The target is isocitrate lyase.

Target sequence: MMAPPAGTRIWIAAGVTDMRRGFDGLAALVQTQLEADPFSGQIFAFRGRRGDRIKLLWWDGDGLCLFCKRLEQGRFVWPQATSGSVSLTTAQLSMLLEGIDWRRPIRTAPIHAI

Starting minibinder sequence: SLRGIFVLTEEEFDEKEQALKDVLPGDEFEQLQTLLALKRERIRAVRRGDRAGVEAAREAIRRAVENNPELLKIKERGYERTMDKAIAAQ

The two are predicted to dock like this:
């Protein structure tokens, strides 16, 4: 089990990011859009157009790591205007990654996982 | 998977509750506490490997939100304010 230390520094990219981007595409956005170093060890966070997808990119000393999450329902709470580096506790990062996932009541049909 | 981020310790969950208490009116936070207690129980069930307990907690959470849809709006406001506060402090 791996937990980030308390006060983990995260660069949050405000607005919309194309969720088709992978390791290299997101690293390029860190360099060009955030004007930051994707190999710094900081976590860089991106949210998609529909708000239901998040990607986190970071260098762990041995490689680039990519975490992807798609909410079944709802959207991630996200800054609109200003990208920026922020120090989040584990609890705050948990809130970011949880999103608001029960915005609608019960779905009428089952969902098959792909 | 960063399981540690999604399975908070008791102390980290206390921090989450305090962050929400700091940014929500008392009456809104009191409403949210019932939901937070259920979420804490789910985490405890995960840590002890209790699959039935996890499912029971998930169902209880679903029903709590169905019975009080305002809980989602309160949670959204709390999460937004917590994030805004963290960003402004930088």
């Amino acid at each position: 089990m791996m937990a980030p230390p308390a006060g983990t520094r995260i660069w949050i990219a405000a607005g919309v990011t194309d969720m088709r981007r992978g390791f290299d595409g997101l690293a390029a956005l860190v360099q060009t859009q955030l004007e930051a170093d994707p190999f710094s060890g900081q976590i860089f966070a991106f949210r998609g157009r529909r708000g239901d997808r998040i990607k986190l990119l970071w260098w762990d000393g041995d490689g680039l790591c990519l975490f992807c999450k798609r909410l079944e329902q709802g959207r991630f709470v996200w800054p609109q205007a200003t990208s920026g580096s922020v120090s989040l506790t584990t609890a705050q990062l948990s809130m970011l990654l949880e999103g608001i996932d029960w915005r609608r009541p019960i779905r009428t049909a089952p969902i098959h996982a792909i | 998977s960063l399981r540690g981020i999604f399975v908070l310790t008791e102390e980290e969950f206390d921090e989450k509750e305090q962050a929400l208490k700091d940014v929500l009116p008392g009456d809104e936070f009191e409403q949210l506490q019932t939901l937070l207690a259920l979420k804490r129980e789910r985490i405890r069930a995960v840590r002890r490997g209790d699959r039935a307990g996890v499912e029971a907690a998930r169902e209880a959470i679903r029903r709590a939100v169905e019975n009080n849809p305002e809980l989602l709006k309160i949670k959204e406001r709390g999460y937004e304010r917590t994030m805004d506060k963290a960003i402004a402090a930088q």

All structures here are computed, and every verdict on binding comes from a prediction, not a measurement.

Round 1. What does I5A, in the binder's opening loop, do?

Result: Predicted binding is about the same, so the starting design remains the parent. Binder Ile5 rests against target Leu93, whereas alanine only grazes target Met1. The large hydrophobic side chain seems dispensable here.

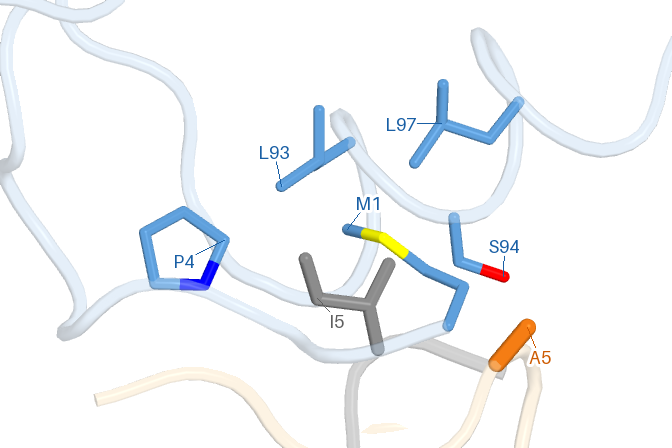
I5A near target Met1 and Leu93, with the old side chain gray, the new one orange and target residues blue. The close-ups each come from a single predicted structure, whose polar contacts are dashed; the description keeps to bonds found in a majority of the models.

Round 2. What happens with I5P+M83L, in the opening loop and helix 4?

Result: Predicted binding is stronger, and this design becomes the parent. The binder shifts, and its Pro5 makes no lasting contact. Binder Leu83 keeps methionine's contacts with target Leu88 and Leu96 and adds Val77. Branched leucine may fit this hydrophobic patch better, but neither mutation is tested alone.

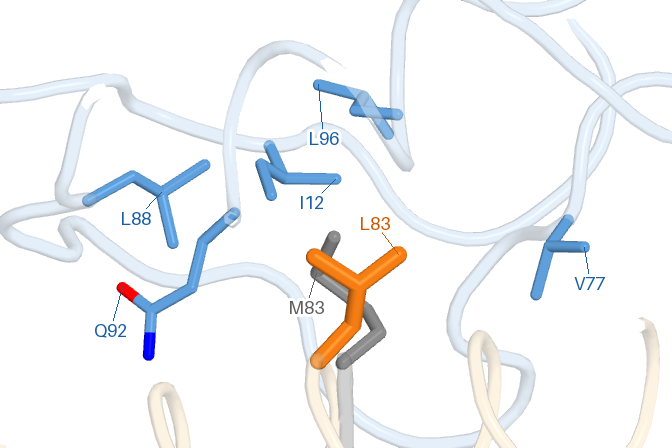
M83L among target Val77, Leu88 and Leu96.

Round 3. How does L72T+Y79I, both in helix 4, compare with the parent?

Result: The pair is predicted to diminish binding sharply. Binder Thr72 loses leucine's contact with target Trp102. Binder Tyr79 lies against target Met95, Glu98 and Ile100 and hydrogen-bonds to Glu98; isoleucine, in a shifted pose, keeps only Met95. Either loss could matter.

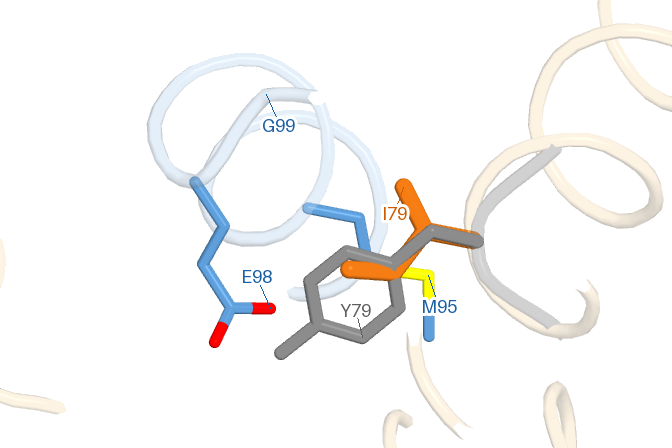
Y79I near target Met95 and Glu98, with the old binder overlaid on the new pose.

Round 4. What comes of reversing a charge in helix 1 with E12K?

Result: Predicted binding is far weaker. Glutamate and lysine both touch target Thr90, but the binder moves and its Leu8 leaves target Thr90 and Ser94. A positive charge may be unwelcome here, though the residue's own contacts do not show why.

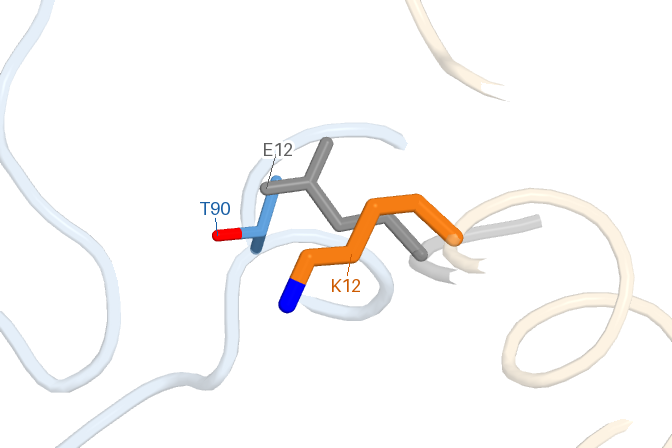
E12K beside target Thr90.

Round 5. What about L2P+K16L, in the opening loop and helix 1?

Result: Together they are predicted to diminish binding. Binder position 2 has no stable contact before or after. Binder Lys16 hydrogen-bonds to target Ser94, forms a salt bridge with Glu98 and leans on Met95. As the pose shifts, leucine retains only Met95, making the lost polar bonds a plausible cause.

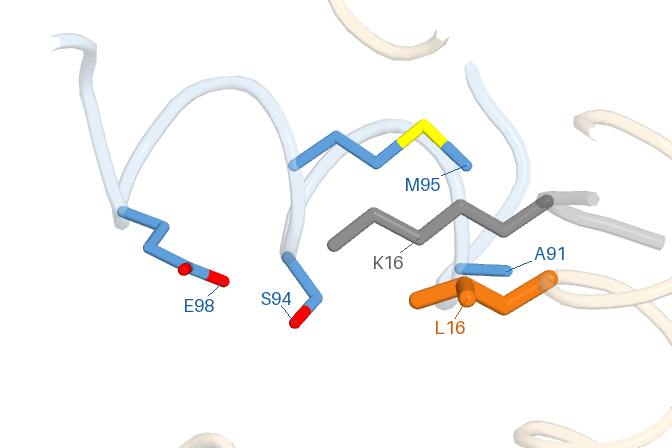
K16L near target Ser94, Met95 and Glu98.

Round 6. How does the binder respond to E15A+Y79G, in helices 1 and 4?

Result: Predicted binding is much weaker, and the binder cannot be placed reliably. In the parent, its Glu15 hydrogen-bonds to target Thr89 and touches Ala91. Alanine lacks that polar group, while glycine removes the Tyr79 ring and may loosen the helix. Their effects cannot be separated.

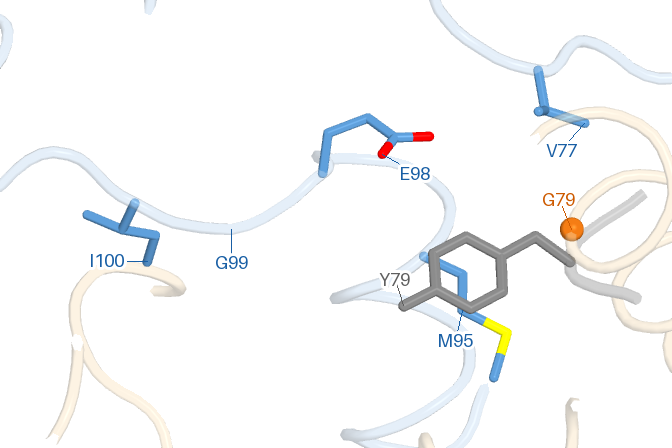
Y79G with target Met95, Glu98 and Ile100.

Round 7. What follows from K39Y+Y79L, in helices 2 and 4?

Result: A large loss of binding is predicted, with no dependable bound arrangement. Binder Lys39 forms a salt bridge with target Glu98, the same carboxylate that accepts a hydrogen bond from binder Tyr79. Removing both the charge and the hydroxyl there probably leaves it poorly partnered.

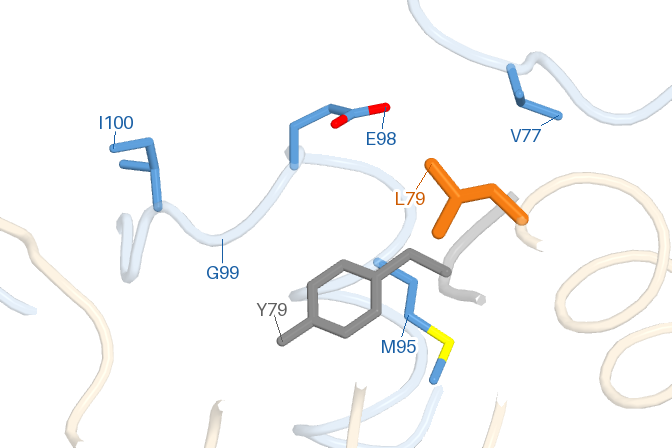
Y79L with target Val77, Met95 and Glu98.

Round 8. What does K16L do by itself?

Result: Predicted binding is weaker. Leucine again touches target Met95 but cannot bond to Ser94 or Glu98, and binder Leu83 loses target Leu88. Lysine seems to suit this spot because it offers both a hydrocarbon stem and a charged tip.

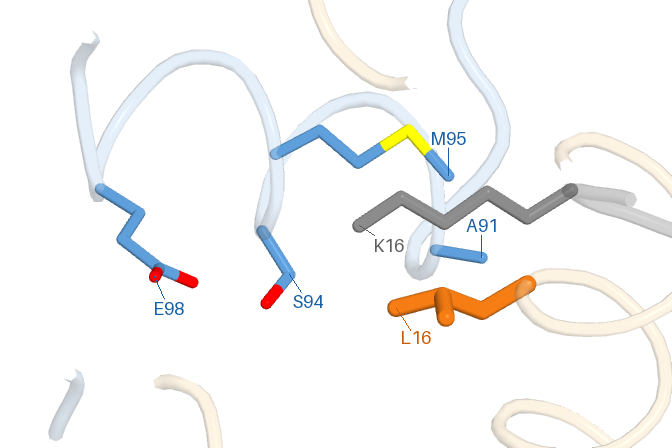
K16L beside target Ala91, Ser94, Met95 and Glu98.

Round 9. How does the single mutation Y79T fare?

Result: It is predicted to diminish binding greatly. In an altered pose, threonine touches target Val77 and Met95 but gives up Glu98 and Ile100. Its hydroxyl is probably too close to the backbone to stand in for tyrosine's.

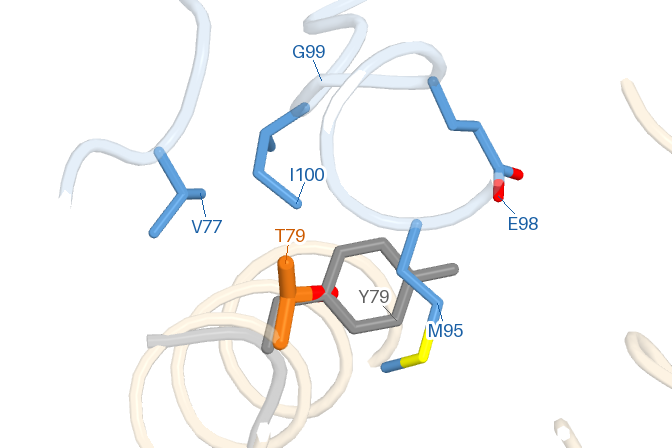
Y79T among target Val77, Met95, Glu98 and Ile100.

Round 10. What if Y79K puts a long, positive side chain there?

Result: Predicted binding is far weaker. Lysine contacts target Met95, forms a salt bridge with Glu98 and hydrogen-bonds to the Gly99 backbone. However, it misses target Ile100, the pose changes, and binder Lys39 loses its own bridge to target Glu98. The new polar bonds apparently cannot replace the ring.

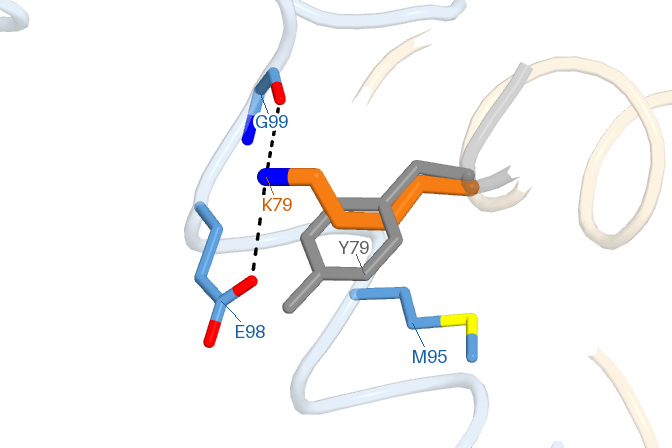
Y79K near target Met95, Glu98 and Gly99, with the old binder overlaid on the new pose.

Round 11. What is the effect of making two leucines polar with L8S+L72N?

Result: Predicted binding drops steeply. In the binder's opening loop, Leu8 sits against target Thr90 and Ser94, while serine only brushes Ser94. Binder Asn72 keeps target Trp102 and adds Ile100 and a hydrogen bond to the Asp101 backbone. The binder also shifts, bringing its Arg62 near the like-charged target Arg103. Lost hydrophobic bulk may outweigh the gains, but neither mutation is isolated.

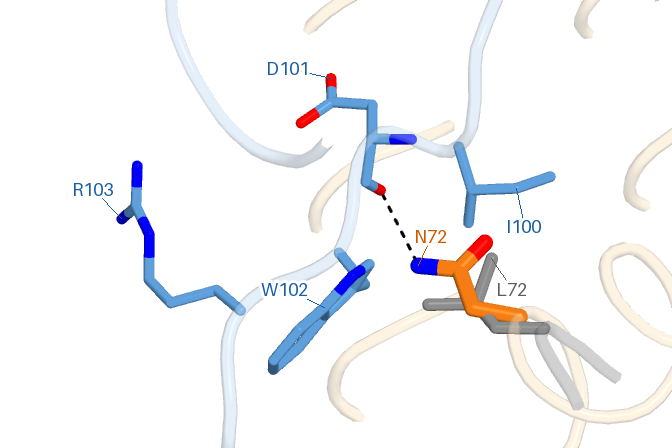
L72N near target Ile100, Asp101 and Trp102.

Round 12. What does E12R do in helix 1?

Result: Predicted binding is much weaker. Arginine still touches target Thr90, while binder Leu8 loses that contact. Since lysine behaves similarly, charge is a reasonable suspect, although no repelling partner is evident.

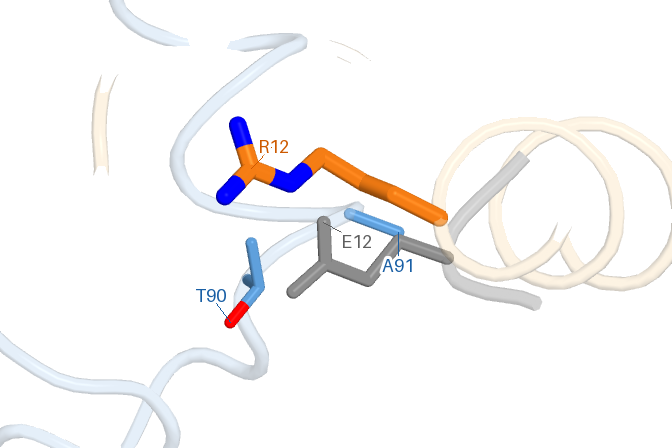
E12R beside target Thr90 and Ala91.

Round 13. What happens when K75A shortens a side chain in helix 4?

Result: The mutation is predicted to diminish binding. Binder Lys75 forms a salt bridge with target Glu98 and lies along Ile100; alanine merely skims Ile100 and Trp102. The binder resettles and gains contacts elsewhere, with target Gln80 and Trp102, which apparently do not compensate.

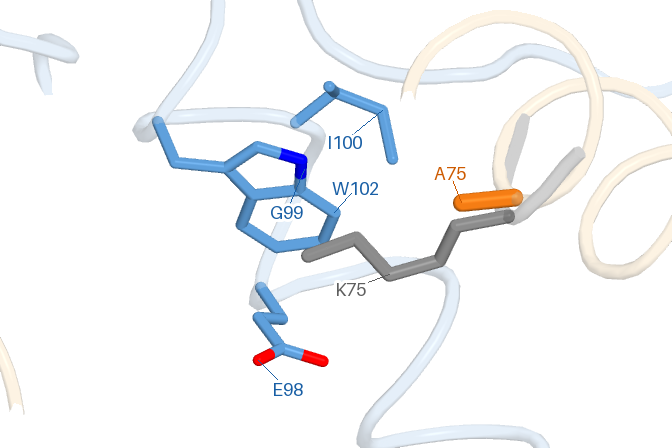
K75A near target Glu98, Ile100 and Trp102.

Round 14. How does E15L+T82F, in helices 1 and 4, turn out?

Result: Predicted binding is far weaker, and no trustworthy placement emerges. Leucine cannot make binder Glu15's hydrogen bond to target Thr89, and phenylalanine may be too bulky where binder Thr82 meets target Met95. Either could be responsible.

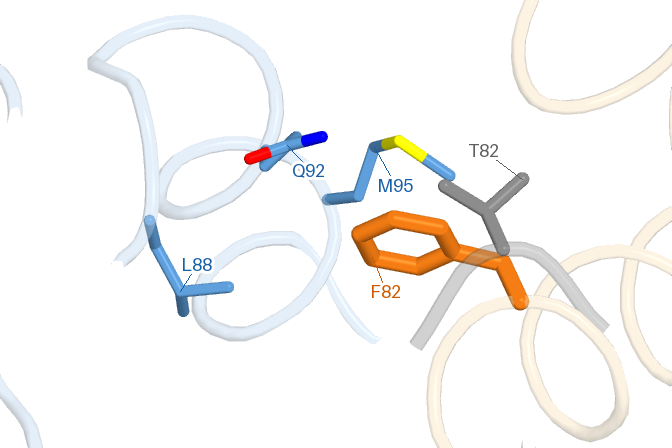
T82F with target Leu88, Gln92 and Met95.

Round 15. What does Y79L+L83I do on neighboring turns of helix 4?

Result: This pair is predicted to diminish binding severely. Binder Leu79 touches target Val77 and Met95 but not Glu98 or Ile100. Binder Ile83 trades leucine's packing against target Val77, Leu88 and Leu96 for glancing contact with Gln92 and Leu96, so both sites appear looser.

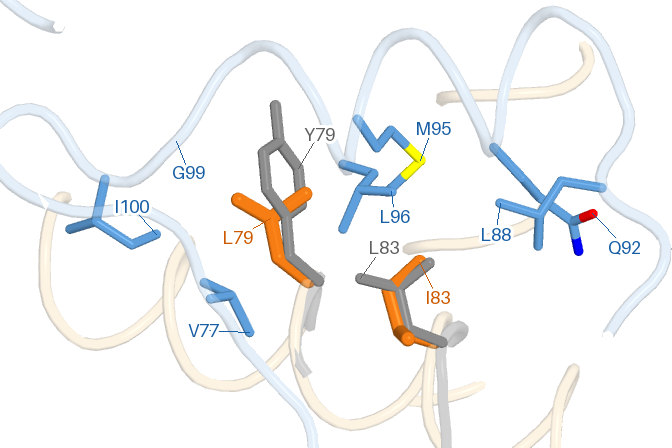
Y79L+L83I among target Val77, Leu88, Met95 and Leu96.

Round 16. And what of Y79L alone?

Result: Predicted binding is again far weaker. Leucine reaches target Val77 and Met95 but loses Glu98 and Ile100, suggesting that hydrophobicity without tyrosine's reach and hydroxyl is insufficient. This mutation could account for rounds 7 and 15, leaving the effects of K39Y and L83I unknown.

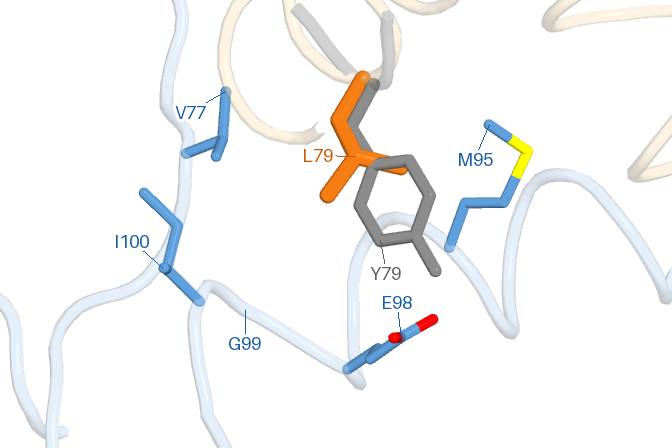
Y79L among target Val77, Met95, Glu98 and Ile100.

Round 17. What comes of I87V, near the end of helix 4?

Result: It is predicted to boost binding and is carried forward. Valine keeps isoleucine's contacts with target Pro79 and Val86 and adds target Thr82. Binder Asp84 gains a hydrogen bond to the backbone of target Gln80, although binder Leu83 loses target Val77 and Leu88. The smaller side chain may let this end of the helix settle closer.

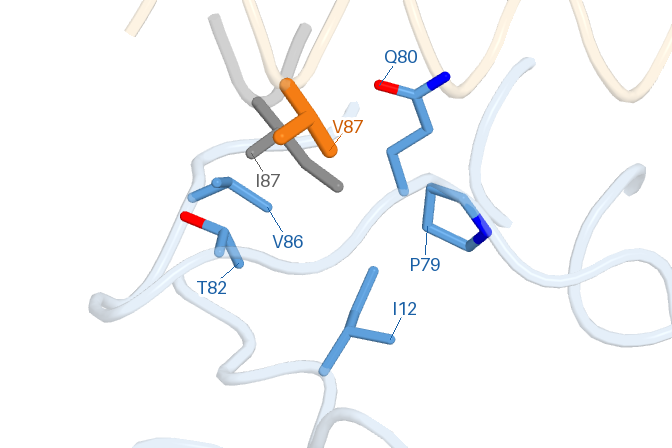
I87V near target Pro79, Gln80, Thr82 and Val86.

The best design overall carries I5P+M83L+I87V, and its predicted binding is far stronger than the starting design's.

Final sequence: SLRGPFVLTEEEFDEKEQALKDVLPGDEFEQLQTLLALKRERIRAVRRGDRAGVEAAREAIRRAVENNPELLKIKERGYERTLDKAVAAQ

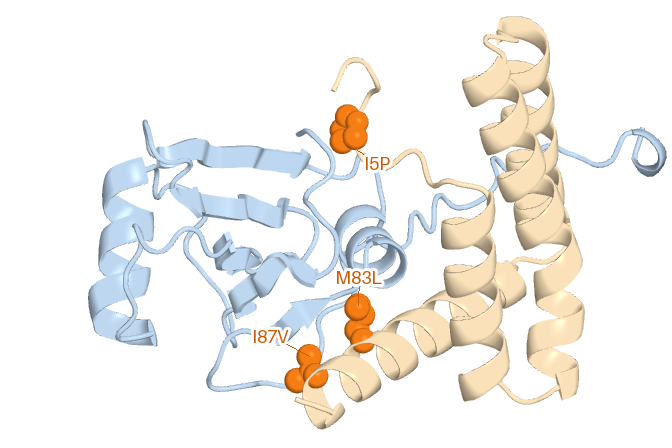
The final complex, with the target pale blue, the binder pale orange and the side chains changed by I5P+M83L+I87V as orange spheres.

The predictions favor a binder built around target Met95, Glu98 and Ile100. Binder Tyr79 supplies a ring for packing and a hydroxyl for the carboxylate, and every design replacing it has far weaker predicted binding. Binder Lys16, Lys39 and Lys75 surround target Glu98 with positive charge, and single mutations support keeping Lys16 and Lys75.

Farther along helix 4, the predictions favor compact hydrophobic side chains: leucine at binder position 83 against target Leu96, and valine at 87 against target Pro79 and Val86. Binder position 5 tolerates smaller residues, whereas position 12 does better with glutamate than with lysine or arginine. Binder Leu8, Glu15, Leu72 and Thr82 seem worth keeping, though that evidence comes only from paired mutations. Above all, the predictions argue against replacing Tyr79, stripping target Glu98 of its partners, or putting a positive charge at binder position 12.